Side-chain replacements in a minibinder against cyclic phosphodiesterase

The target is a cyclic phosphodiesterase from Mesangiospermae.

Target sequence: MEAPETVVVDKNEKDFYSVWAIPPDEVRARVKKLMEGLRSEFGGPQFEPHVTVVGAMSLTADDALEKFKSACNGLKAYNCTVDRVATGTFFYQCVFLLLHPTPEVAEPSSHCCGHFGYKSSTPYMPHLSLLYGDLTDDEKKIAQEKAHKLDESNGSLSFPITRLQLWKTDTEDTSLKSWERVAECNLSPD

Starting binder sequence: SYLYKGMPEEEAKKILFEELKKIDSIKESLKLIEKWGFDDPLKIMYEYLKKEGSREELAKFIQI

Predicted structure:
């Protein structure tokens, strides 16, 4: 045989794609350790540390990549500042670092959403998830305390965003094993 | 509060979800959920969209 089995990509097939801001490598590694510590006690799937910039939407692969490149072009690096460890009511927003919703953080998201035609049904709440799950209110309180013990200064963390990533984010795969990076861009320096 | 005359929460949700099917505005849906006396309208709306919504509607709500 001259070649292995060929994978045929249907150009009209749509998948879900998200745009994520990625913390610097040192912050990402630090946050991964915190996330692992929480998962060891509370369970849940493993995922890459990120700040959502554009929420998941159904696009063809070519369309998603085209829009991602367009959104990244000329977009400036910016800074995120953690407010506190917070909890939510959603599986995908269970325990997270809540970020200050400054114009500096909100405007890049609005810019990218415009390029994608993404219209969220809820106000943008910048955050960096630490744990996905369906925890009780009592478990969430314990998780908040554990996050503080695992990393005492996480509530004062500040970091630049210098790159975005395009991800396939199948919203029906709660194991997250099918989630994969598709592309990356570097943001312009100030 | 207008939470359905002492009805158990799960029974109230079933009836509420049938009413939510008639509404195509998230803001109006959240107002109805609040009017019915649920403590966390976002949680109820999330549960509704998980059960009855399209994948695109849910994705716009939870912002993964």
């Amino acid at each position: 045989m001259e070649a292995p089995e060929t994978v045929v990509v249907d150009k009209n097939e749509k998948d879900f794609y998200s745009v994520w801001a990625i913390p610097p490598d040192e912050v990402r590694a630090r946050v991964k350790k915190l996330m692992e510590g929480l998962r060891s006690e509370f369970g849940g799937p493993q995922f890459e540390p990120h700040v959502t910039v554009v929420g998941a939407m159904s696009l063809t692969a070519d369309d998603a990549l085209e829009k991602f490149k367009s959104a990244c072009n000329g977009l400036k690096a910016y800074n995120c500042t953690v407010d506190r460890v917070a909890t939510g009511t959603f599986f995908y927003q269970c325990v997270f670092l809540l970020l200050h919703p400054t114009p500096e953080v909100a405007e890049p998201s609005s810019h990218c959403c415009g390029h994608f035609g993404y219209k969220s049904s809820t106000p943008y709440m910048p955050h960096l998830s630490l744990l996905y799950g369906d925890l009780t209110d009592d478990e969430k309180k314990i998780a908040q305390e554990k996050a503080h013990k695992l990393d005492e200064s996480n509530g004062s963390l500040s970091f630049p965003i210098t790159r975005l990533q395009l991800w396939k984010t199948d919203t029906e795969d709660t194991s997250l094993k099918s989630w994969e990076r598709v592309a990356e861009c570097n943001l312009s320096p100030d | 509060s207008y939470l359905y005359k002492g009805m158990p929460e799960e029974e109230a949700k079933k009836i509420l979800f049938e009413e939510l099917k008639k509404i195509d505005s998230i803001k109006e849906s959240l107002k109805l959920i609040e009017k019915w006396g649920f403590d966390d309208p976002l949680k109820i709306m999330y549960e509704y969209l998980k059960k009855e919504g399209s994948r695109e509607e849910l994705a716009k709500f939870i912002q993964i």

All structures and binding outcomes described here are computer predictions, not measurements.

1. Put simply, p.Ile64Asn is predicted to make the starting binder stick to the target less tightly. Ile64, the binder's last residue, rests against target Tyr92 and Trp179, while its backbone hydrogen-bonds to target Ser18 and Trp20. Asparagine keeps none of this and only grazes target His127, and binder Lys60 loses its backbone bonds to target Ser120 and Ser121. A small polar amide is probably a poor partner for this aromatic surface. The starting design remains the incumbent, the best so far.

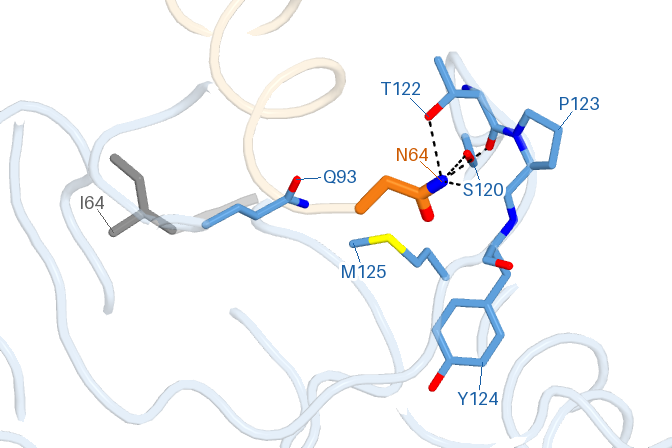
The p.Ile64Asn site, with the old binder laid onto the new pose, showing the old side chain in gray, the new one in orange and target Gln93, Ser120, Thr122, Pro123, Tyr124 and Met125 in blue. Here and below, any dashes link polar atoms that lie close in one sampled model; only those that persist from model to model count as bonds in the text.

2. Calculations indicate that p.Tyr46Leu disfavors complex formation. Both side chains reach from the binder's third helix to target Phe90, but with leucine, binder Phe61 no longer lies against that ring, and the backbones of binder Lys60 and Phe61 give up hydrogen bonds to target Ser121. A new backbone bond from binder Ile64 to target Thr52 does not compensate. The larger tyrosine may help organize the aromatic cluster around target Phe90, and it is retained.

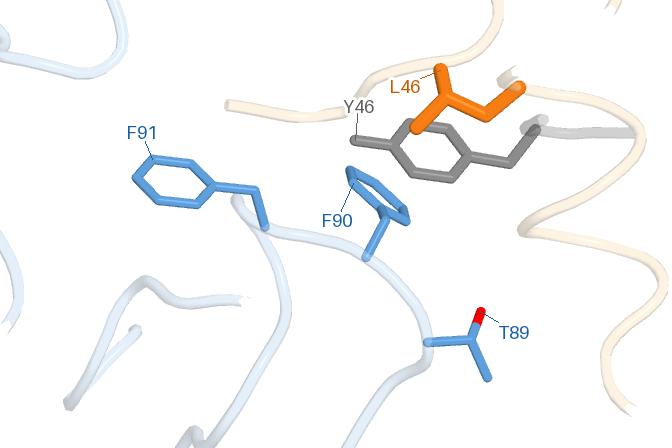
The p.Tyr46Leu site beside target Thr89, Phe90 and Phe91.

3. Variant p.Leu42Asp is predicted to be affinity-enhancing. In the third helix, leucine only brushes target Phe90, and aspartate is similarly marginal against target Thr89 and Phe90. Elsewhere, binder Tyr46 gains contact with target Phe91 and Tyr92, while binder Phe61 and Gln63 lose hydrogen bonds to the target's Ser120 to Thr122 stretch. The added aromatic packing may help, but the contacts of position 42 itself do not explain the gain. This design becomes the incumbent.

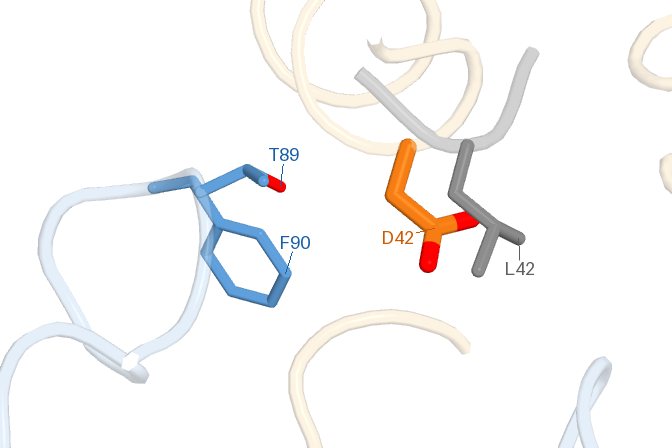
The p.Leu42Asp site beside target Thr89 and Phe90.

4. After p.Ile64Tyr, the binder is expected to hold the target more loosely than the incumbent does. The terminal tyrosine meets target Ala56, Tyr92 and Thr171 but leaves Trp179, and its backbone bonds to target Thr52 instead of Ser18 and Trp20. Neighboring binder Gln63 finds new partners, while binder Tyr46 loses target Phe91 and Tyr92. The bulky ring seems to reposition the tail, so Ile64 stays.

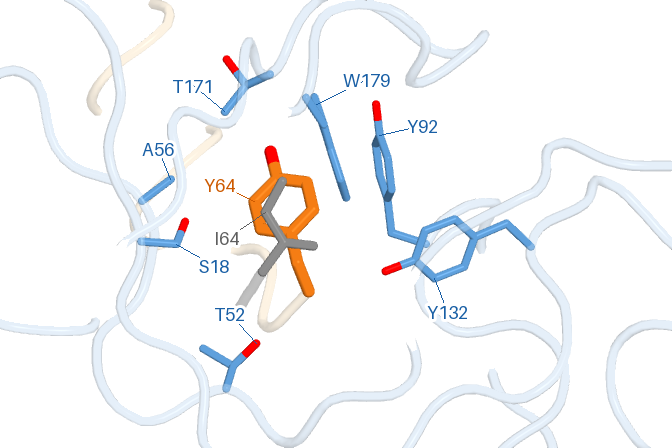
The p.Ile64Tyr site among target Ser18, Thr52, Ala56, Tyr92, Thr171 and Trp179.

5. In short, p.Asp40Tyr makes the modelled binder stick more tightly. The aspartate in this binder loop lies against target Thr89. Tyrosine preserves that contact and also reaches target Asp137, both packing against it and forming a hydrogen bond. A longer, neutral side chain that can donate a hydrogen bond plausibly suits this acidic neighbor better than another carboxylate does. Tyr40 is carried forward with Asp42.

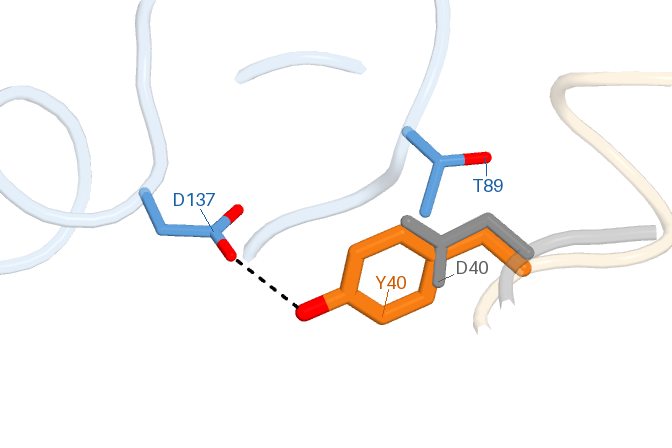
The p.Asp40Tyr site beside target Thr89 and Asp137.

6. The calculations suggest that p.Arg55Ile works against complex formation. From the binder's fourth helix, arginine lies along target Phe16 and Glu172 and makes salt bridges with target Asp170 and Glu172. Isoleucine maintains the packing but offers these carboxylates no polar partner, which is the likely cost. The incumbent is unchanged.

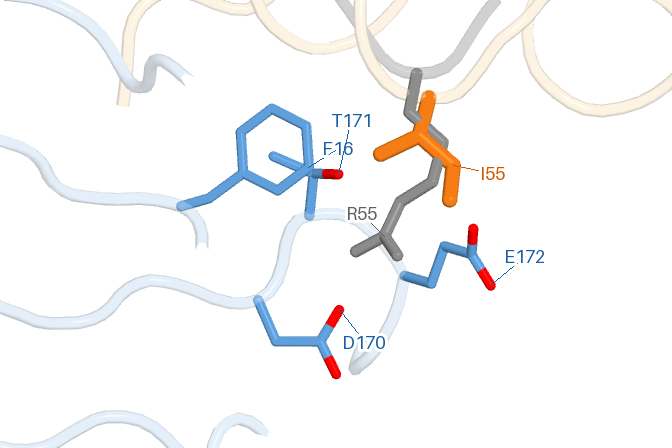
The p.Arg55Ile site with target Phe16, Asp170, Thr171 and Glu172.

7. Variant p.Ile26Val + p.Asp39Lys is computed to be affinity-enhancing. In the second helix, the smaller valine contacts target Ser121 just as isoleucine does. In the loop, binder Asp39 has no lasting target contact, whereas lysine forms a salt bridge with target Asp137. The charge pairing is the more visible change, but this design alone cannot apportion credit between the replacements. Both pass into the new incumbent.

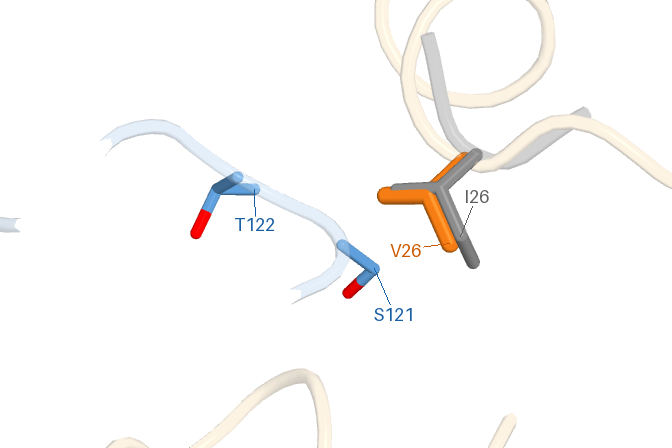
The p.Ile26Val site beside target Ser121 and Thr122.

8. After p.Asp42Lys + p.Ala59Gly, the binder is predicted to hold on about as tightly as the incumbent. In that incumbent, binder Asp42 touches and hydrogen-bonds to target Thr89; lysine merely skims target Thr89 and Phe90, and binder Lys43 loses its backbone bond to the threonine. In the fourth helix, glycine gives up alanine's contact with target Phe16 and Ala56 but makes a backbone bond to target Tyr118, as binder Lys60 now does to target Ser120. Gains and losses may cancel, and neither replacement is kept.

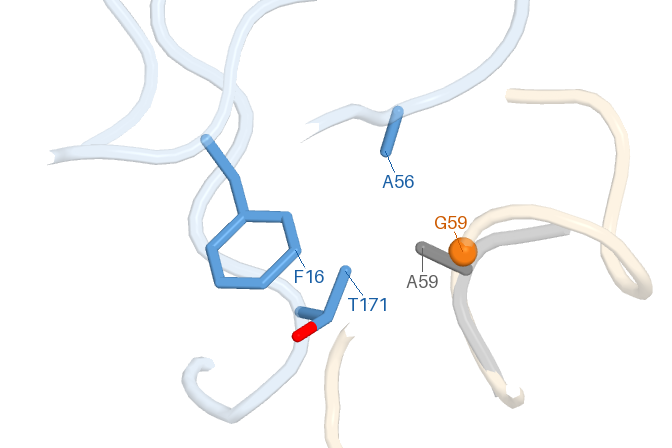
The p.Ala59Gly site with target Phe16, Ala56 and Thr171.

9. Put simply, p.Glu28Lys + p.Ile62Leu leaves the modelled binder sticking much as before. Position 28, in the second helix, has no persistent target contact with either charge. In the fourth helix, Ile62 sits against target Phe90 and Tyr92 and makes a backbone bond to target Gln93. Leucine retains only Tyr92 of these and adds target Thr171, while binder Glu56 loses contact with target Phe16. One aliphatic shape can apparently stand in for the other, and the incumbent remains.

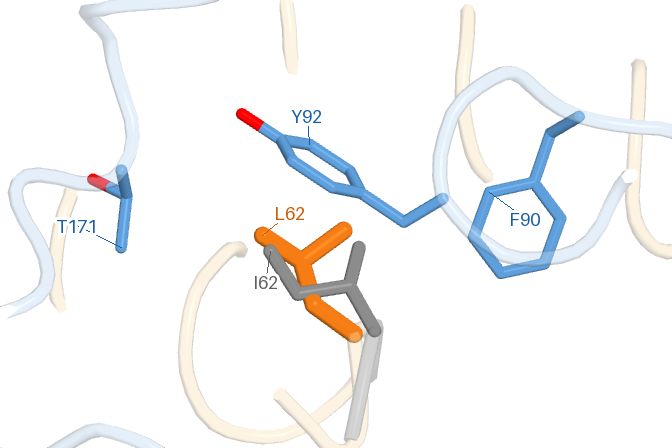
The p.Ile62Leu site with target Phe90, Tyr92 and Thr171.

10. Calculations indicate that p.Ile64Gly disfavors complex formation. Removing the side chain abolishes its packing with target Ala56, Tyr92 and Trp179, and the terminal backbone trades target Ser18 and Trp20 for Thr52 and Tyr132. Binder Asp42 also shifts from target Thr89 to Phe90. Backbone hydrogen bonds alone seem unable to replace a hydrophobic anchor, so the incumbent keeps Ile64.

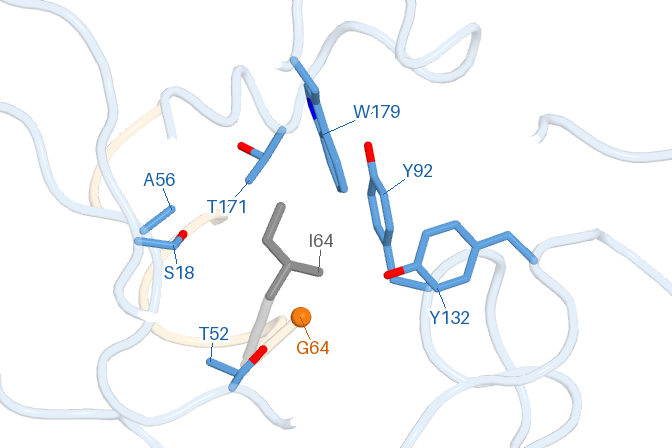
The p.Ile64Gly site among target Ser18, Thr52, Ala56, Tyr92, Tyr132 and Trp179.

11. Variant p.Asp42Leu is predicted to be affinity-preserving. Restoring the starting leucine exchanges aspartate's hydrogen bond and packing at target Thr89 for glancing contact with Thr89 and Phe90. Backbone bonds from binder Lys43 to target Thr89 and from binder Ile62 to target Gln93 also disappear. The contacts do not explain why this costs so little; the advantage of aspartate in design 3 may depend on neighboring binder residues that have since changed. Asp42 stays.

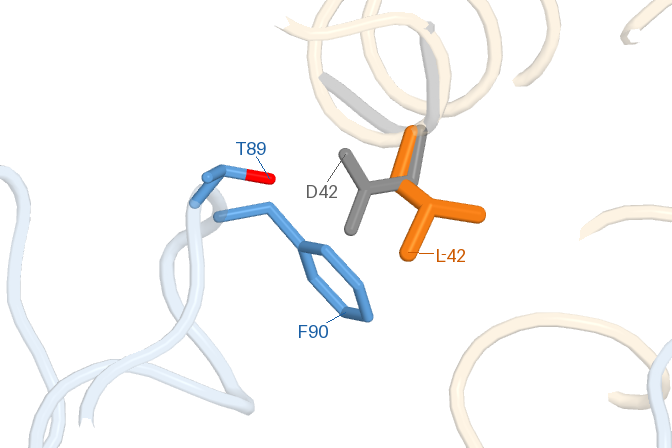
The p.Asp42Leu site beside target Thr89 and Phe90.

12. After p.Lys39Asp, the binder's computed hold on the target is about as tight as the incumbent's. The loop loses its salt bridge with target Asp137, and aspartate finds no stable partner in return. That bridge therefore appears dispensable. Because this design undoes only one replacement from design 7, it points indirectly to binder Val26 as a contributor to that gain, although valine's contacts do not show why. The incumbent retains Lys39.

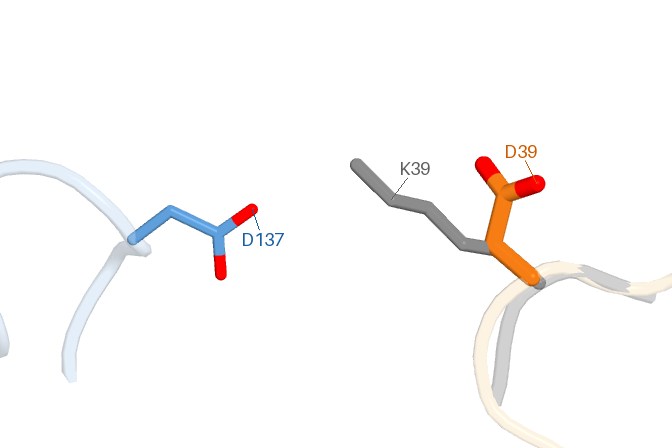
The p.Lys39Asp site with target Asp137.

13. In plain terms, p.Lys43Arg + p.Ile62Leu is expected to leave the binder sticking just as before. In the third helix, arginine keeps lysine's contacts with target Thr89 and adds a hydrogen bond to that residue's backbone, packing against target Phe90 and a salt bridge with target Asp134. Binder Leu62 again exchanges target Phe90 and Gln93 for Thr171 while staying on Tyr92. The replacements may each be neutral or may offset one another, and neither is adopted.

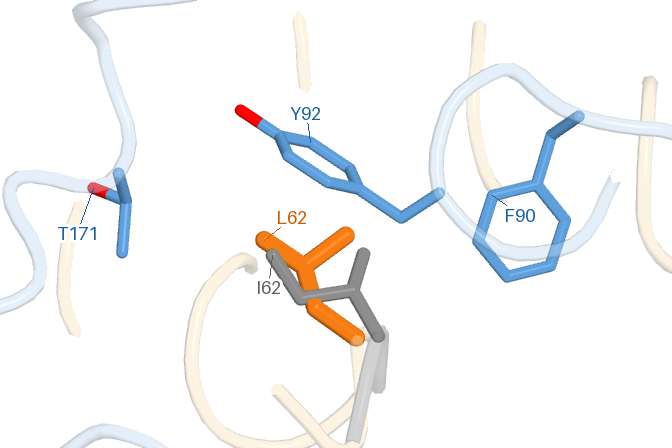
The p.Ile62Leu site beside target Phe90, Tyr92 and Thr171.

14. By calculation, p.Leu30Gln + p.Ile64Met disfavors complex formation. In the second helix, glutamine loses leucine's faint contact with target Thr122. At the terminus, methionine still meets target Tyr92 and Trp179 but not Ala56, and its backbone bonds to target His50 and Tyr132 in place of Ser18 and Trp20. Binder Lys60 and Phe61 gain backbone bonds, while binder Ile62 and Gln63 lose them. The altered tail resembles other replacements at position 64 and is the likelier cause, though an effect of Gln30 cannot be excluded. The incumbent stands.

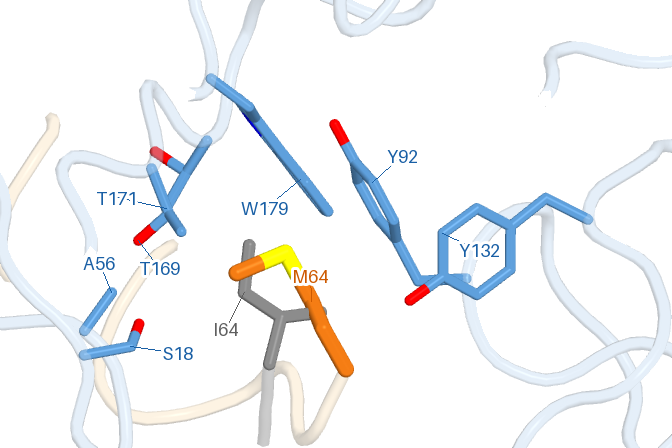
The p.Ile64Met site among target Ser18, Ala56, Tyr92, Tyr132 and Trp179.

15. Variant p.Arg55Asn is modelled as affinity-preserving. Asparagine forfeits arginine's salt bridges but still lies against target Phe16 and Glu172, and it hydrogen-bonds to the latter. Elsewhere, binder Asp42 loses its contacts with target Thr89. Set beside the isoleucine of design 6, this suggests that position 55 needs a polar partner for the acidic patch more than it needs a full positive charge. Arg55 is retained.

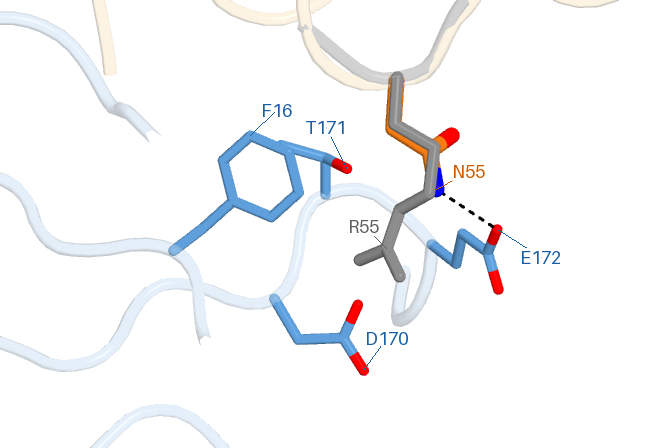
The p.Arg55Asn site with target Phe16, Asp170, Thr171 and Glu172.

The best overall is design 7, which carries p.Ile26Val + p.Asp39Lys + p.Asp40Tyr + p.Leu42Asp. It is predicted to bind far better than the starting design, and its interface is modelled with confidence.

Final binder sequence: SYLYKGMPEEEAKKILFEELKKIDSVKESLKLIEKWGFKYPDKIMYEYLKKEGSREELAKFIQI

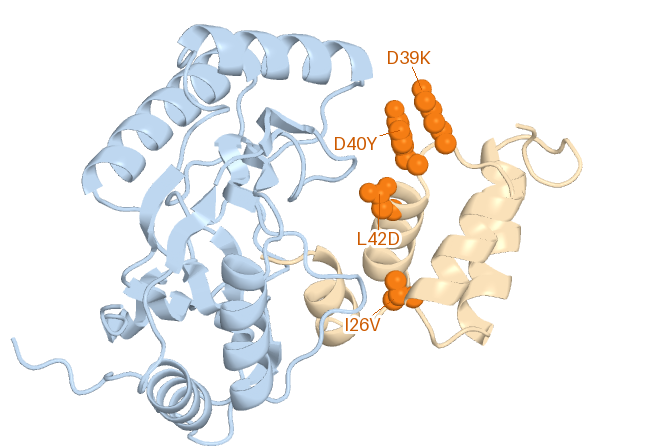
The whole final complex, with the target in pale blue, the binder in pale orange and the side chains that differ from the start as orange spheres.

The predictions favor a binder anchored by its fourth helix and tail. At binder position 64 they prefer isoleucine, which fits against target Ala56, Tyr92 and Trp179 with its backbone bonded to Ser18 and Trp20. Around target Phe90 and Tyr92, the best design presents a hydrophobic group formed by binder Tyr46, Phe61 and Ile62, with leucine apparently tolerated at 62. Binder position 55 is best served by a hydrogen-bond donor, such as arginine or asparagine, facing target Glu172, and position 40 by a tyrosine spanning target Thr89 and Asp137. Valine at binder position 26 may help, whereas charge at 39 and 42 seems to matter little once the rest is in place. The predictions argue against asparagine, glycine, tyrosine and probably methionine at 64, leucine in place of the ring at 46, and a purely hydrophobic side chain such as isoleucine at 55.